Biochemist: The target is 30S ribosomal protein S30 from an unclassified Colwellia, and the binder is a nanobody.

Target sequence: MKIDIQNTLVDYDPTLEADIQRRLMLAFSNVKSHISSVTIILTNVLSRTAQHTKHCSLIITLKQFSEILIEDSQVDIYSAIDRTIQKATRLIYRKTSSQANTR

Starting nanobody: QVQLQESGGGLVQAGGSLRLSCAASGRTRFIKVLGWFRQAPGKEREFVAAISRSSGSTKYVDSVKGRFTISRDNSKNTVYLEMNSLKPEDTAVYYCGASLLDLPQAANINAYPYWGQGTQVTVSS

Residues are numbered sequentially along each chain, without an antibody scheme. What is the site like?

Structural biologist: It is a surface of beta strands and adjoining loops. Every structure and outcome here is a computed prediction, untested by experiment.

Biochemist: What do L100->G and Q105->L do in the binder's CDR3 loop?

Structural biologist: That variant ranks lower than the start, which remains the running best. Glycine removes a hydrophobic side chain, while leucine replaces a polar amide. Neither design has a reliable placement on the target, so contacts cannot explain the difference.

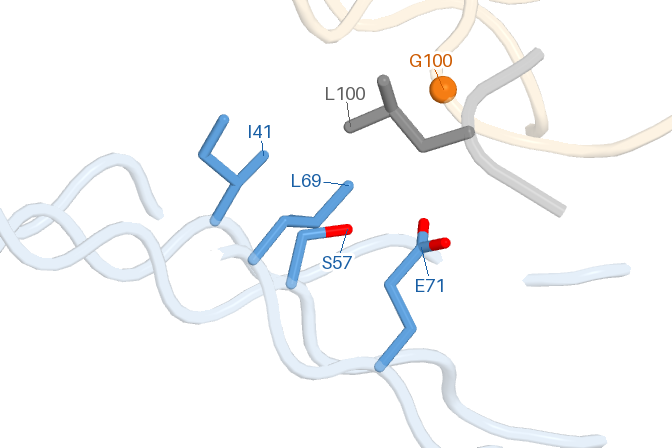
Binder L100->G with target I41, S57, L69 and E71, showing the old side chain in gray, the new in orange and target residues in blue. Here and below, any dashes link polar atoms that lie close in one sampled model; the text goes by what most predictions agree on, which may be fewer bonds.

Biochemist: And F30->L in CDR1, with L101->G in CDR3?

Structural biologist: The pair is predicted to impair binding and is dropped. Both mutations reduce hydrophobic surface, but with the placement still uncertain, no particular lost contact can be blamed.

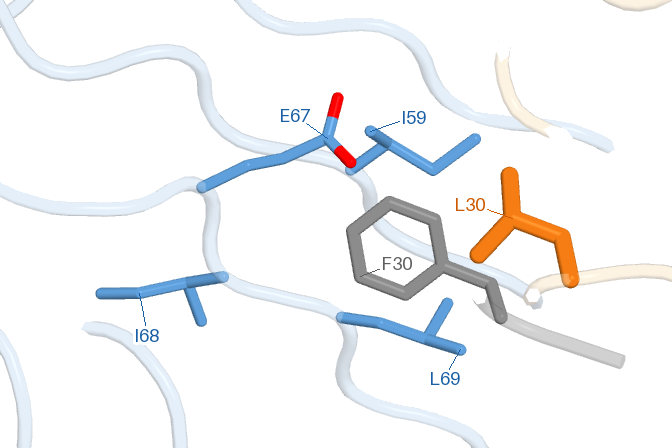
Binder F30->L with target I59, E67, I68 and L69.

Biochemist: What about R29->Y with L101->I?

Structural biologist: This also ranks below the start, which stays. CDR1 trades a positive charge for an aromatic ring, and the branch in residue 101 moves nearer the backbone. Again there is no dependable interface to interpret.

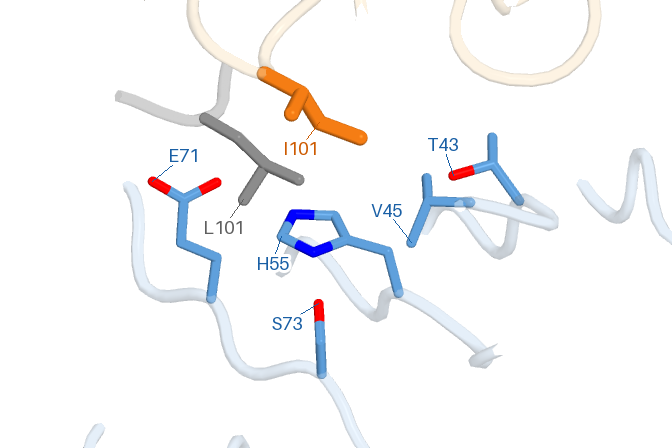
Binder L101->I with target T43, V45, H55, E71 and S73.

Biochemist: How do P104->W and N108->D fare in CDR3?

Structural biologist: They are predicted to improve binding, and both enter the running best. The nanobody now takes a defined position, with its W104 against target S47 and R48 and its D108 hydrogen-bonded to the backbone of target L46. A broad ring can lie along an arginine, and a carboxylate suits a backbone NH. Either mutation, or both, could be responsible.

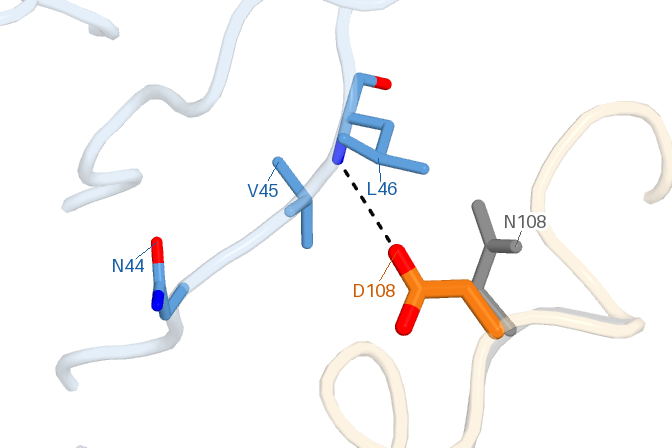
Binder N108->D with target N44, V45 and L46, the two designs superimposed.

Biochemist: From there, what follows from R27->Y and L101->V?

Structural biologist: The variant ranks far lower and is discarded. In the running best, binder R27 forms a salt bridge with target E67, hydrogen-bonds to T39 and rests on I59, while binder L101 meets target V45 and H55. The variant has no clear placement. Tyrosine cannot supply that salt bridge, which may matter, though valine also shortens the reach of residue 101.

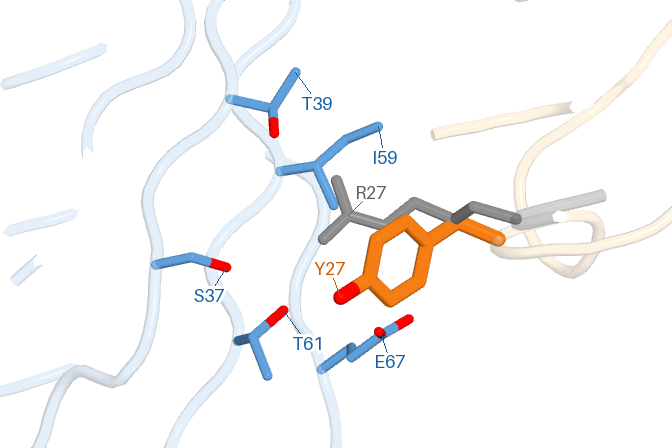
Binder R27->Y with target S37, T39, I59, T61 and E67.

Biochemist: What does F30->W do alone?

Structural biologist: It ranks higher and is carried forward. Binder F30 lies against target I59, E67 and L69. Tryptophan keeps those neighbours, reaches I68 and adds a hydrogen bond to E67. Its larger ring system and NH donor plausibly suit this partly hydrophobic, partly polar patch.

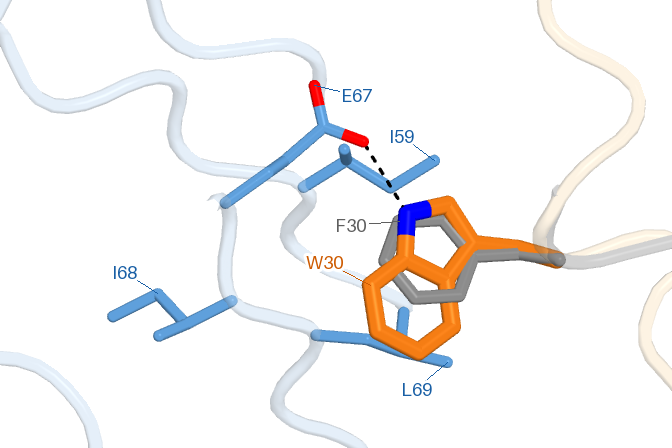
Binder F30->W with target I59, E67, I68 and L69.

Biochemist: Suppose CDR1 takes R29->S and W30->D.

Structural biologist: That is predicted to impair binding severely, so neither stays. Binder R29 only grazes target E67, whereas W30 covers the patch around it, and the variant loses its defined position. Aspartate probably fits poorly among hydrophobic residues and beside a glutamate, although its effect is not isolated.

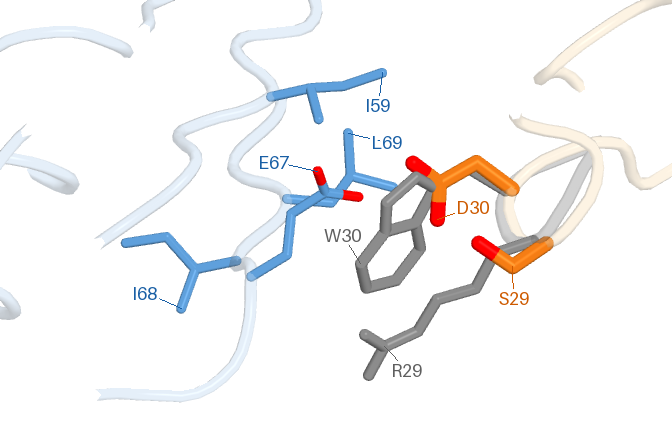
Binder W30->D and R29->S with target I59, E67, I68 and L69, the two designs superimposed.

Biochemist: And K32->S with L101->F?

Structural biologist: They rank far lower, leaving the running best unchanged. Beforehand, binder K32 brushes target E71 and binder L101 sits on target V45 and H55; afterwards, no placement is trustworthy. Phenylalanine may be too bulky there, or the lysine's charge may count despite its light contact.

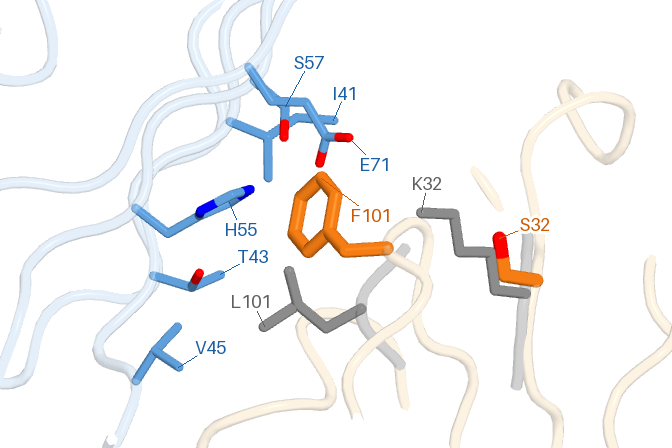
Binder L101->F and K32->S with target residues including V45, H55 and E71.

Biochemist: What happens with P113->I in CDR3?

Structural biologist: It ranks about the same and is not adopted. Either side chain rests on target I41. Elsewhere, binder Q105 gains a hydrogen bond to the target's L46 backbone, while binder L100 and Y114 lose their packing against target I41 and Q6, respectively. These shifts may offset each other.

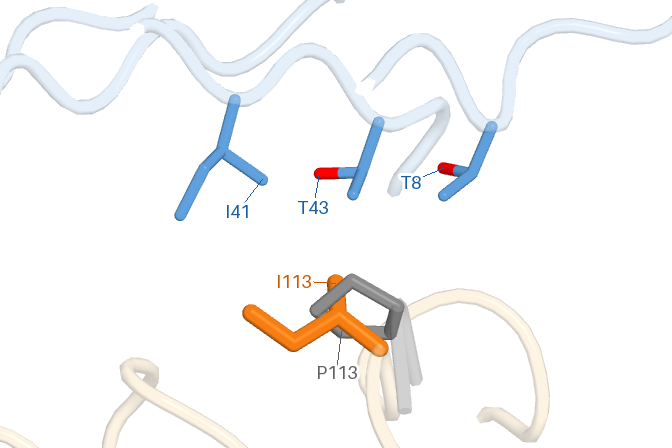
Binder P113->I with target T8, I41 and T43.

Biochemist: How about W30->Y together with L101->F?

Structural biologist: The combination is predicted to impair binding greatly and is set aside. Binder W30's contacts around target I59 and E67, and L101's with target V45 and H55, give way to an uncertain placement. Both variants containing F101 fare badly, which fits crowding, but each carries another mutation.

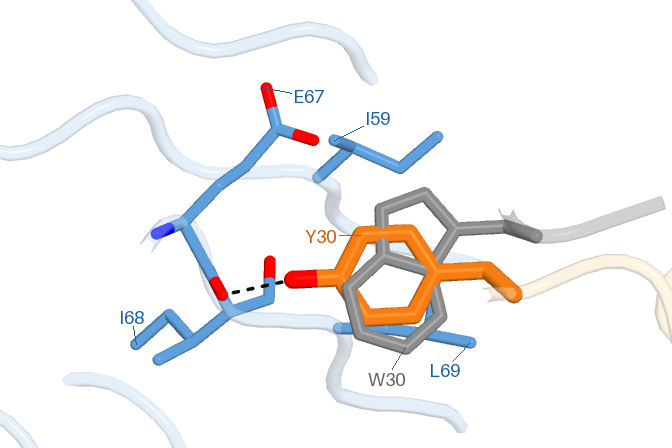
Binder W30->Y with target I59, E67, I68 and L69.

Biochemist: And L101->V by itself?

Structural biologist: Predicted binding is essentially unchanged, so the running best keeps leucine. Where leucine contacts target V45 and H55, the shorter valine just grazes V45, and binder Q105 gains a hydrogen bond to the target's L46 backbone. This tolerance points to R27->Y as the likelier problem in the earlier pair, although that variant still has F30.

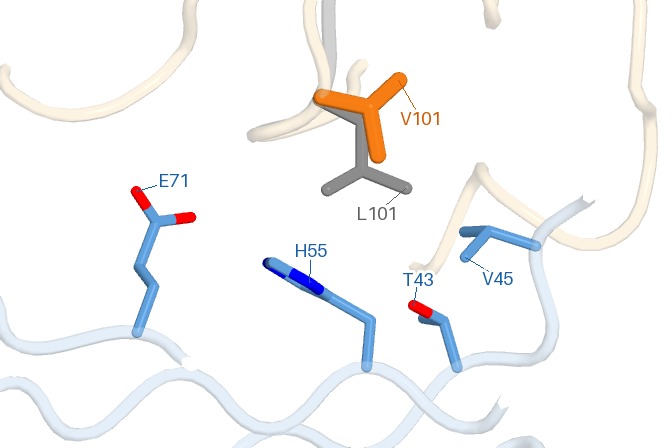
Binder L101->V with target T43, V45, H55 and E71.

Biochemist: What if L101->V comes with W104->Y?

Structural biologist: That variant ranks far higher and becomes the running best. Binder W104 by now leans only on target R48, while Y104 meets both S47 and R48. Binder V101 contacts target V45 and H55, as leucine does. Binder Q105 and D108 also settle against target L46, and binder A111 makes a backbone-to-backbone hydrogen bond with target N44, though binder Y114 loses its packing on target Q6.

Since valine alone changes little, tyrosine appears to make the difference, at least alongside V101. Its smaller ring may let CDR3 lie more snugly along the strand.

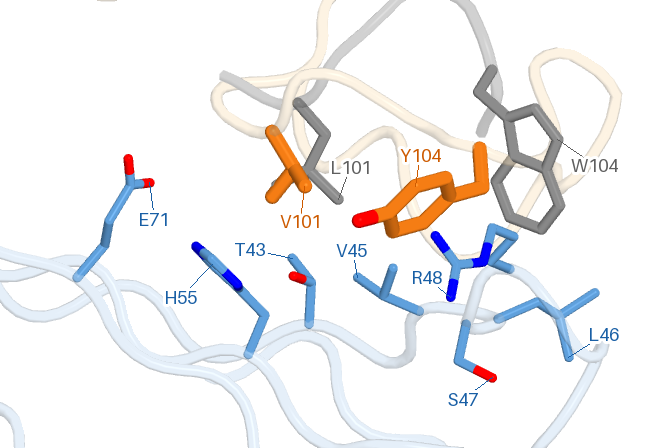
Binder L101->V and W104->Y with target residues including V45, L46, S47, R48 and H55.

Biochemist: What is the effect of Y114->Q in CDR3?

Structural biologist: It is predicted to impair binding sharply, so tyrosine stays. Binder Y114 hydrogen-bonds to target Q6, and with glutamine the nanobody has no reliable position. Glutamine can form hydrogen bonds too, which suggests that the ring's reach or rigidity matters.

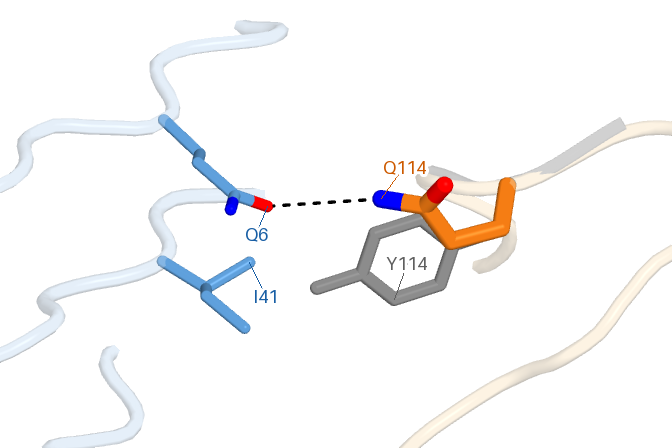
Binder Y114->Q with target Q6 and I41.

Biochemist: And Y104->G with N110->D?

Structural biologist: Together they rank far lower and are dropped. Glycine removes the ring lying on target S47 and R48, while aspartate adds charge where binder N110 only skims target T8, T43 and N44. The placement becomes uncertain. Losing the ring seems the likelier cause, but the charge could contribute.

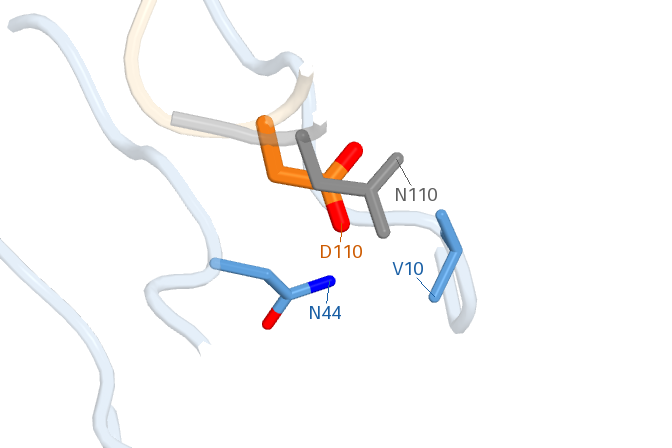
Binder N110->D with target V10 and N44.

Biochemist: What about R27->M and P113->W?

Structural biologist: This variant ranks far below the running best, which stands. Methionine cannot reproduce binder R27's salt bridge to target E67 and is a poor hydrogen-bond partner for T39. Tryptophan may crowd the spot where binder P113 meets target I41 and T43. With two mutations and no dependable placement, the causes cannot be separated.

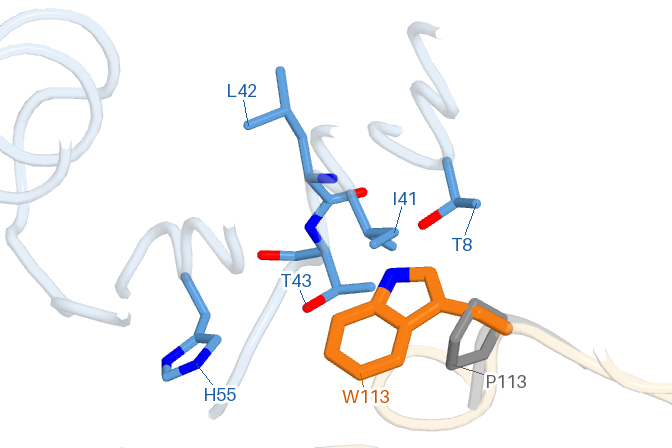
Binder P113->W with target residues including I41 and T43, the two designs superimposed.

Biochemist: How do Y104->S and Y114->G fare?

Structural biologist: They are predicted to impair binding heavily, and neither is kept. The binder gives up both the ring against target S47 and R48 and the side chain bonded to target Q6, and no convincing placement remains. Both losses plausibly contribute.

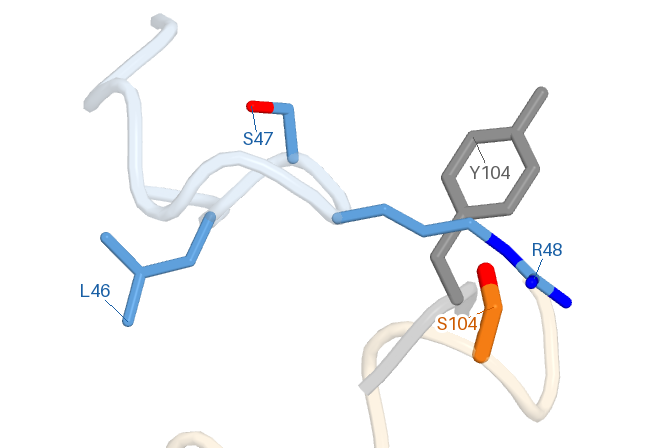
Binder Y104->S with target L46, S47 and R48.

Biochemist: Which design is best overall?

Structural biologist: The one carrying F30->W, L101->V, P104->Y and N108->D. It ranks far higher than the start, with moderate confidence in its predicted interface.

Final sequence: QVQLQESGGGLVQAGGSLRLSCAASGRTRWIKVLGWFRQAPGKEREFVAAISRSSGSTKYVDSVKGRFTISRDNSKNTVYLEMNSLKPEDTAVYYCGASLVDLYQAADINAYPYWGQGTQVTVSS

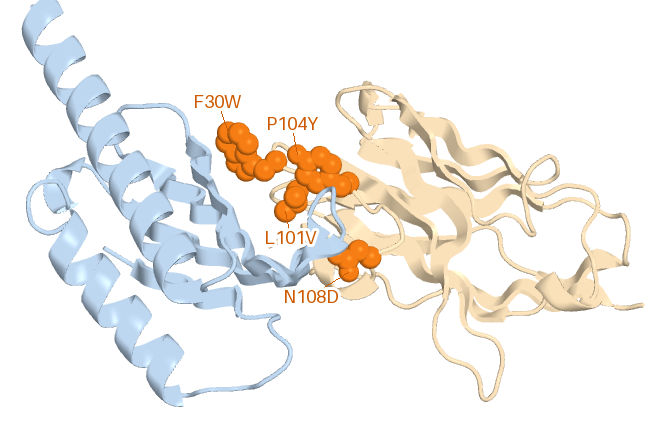
The whole final complex, with the target in pale blue, the binder in pale orange and side chains that differ from the start as orange spheres.

Biochemist: So what does this target want from a binder?

Structural biologist: In CDR1, the predictions favor tryptophan at 30, covering target I59, I68 and L69 while hydrogen-bonding to E67, and probably a positive arginine at 27 to pair with that glutamate.

In CDR3, they favor tyrosine at 104 against target S47 and R48, and tyrosine at 114 reaching target Q6. Modest nonpolar side chains fill the space between: valine or leucine at 101 by target V45 and H55, and leucine at 100 and proline or isoleucine at 113 by target I41. Binder D108 and A111 add hydrogen bonds to the target's backbone.

The predictions argue against glutamine at 114. Less certainly, because those mutations come in pairs, they also discourage removing the charge at 27, shrinking residue 30, stripping the ring from 104, or placing bulky aromatics at 101 or 113.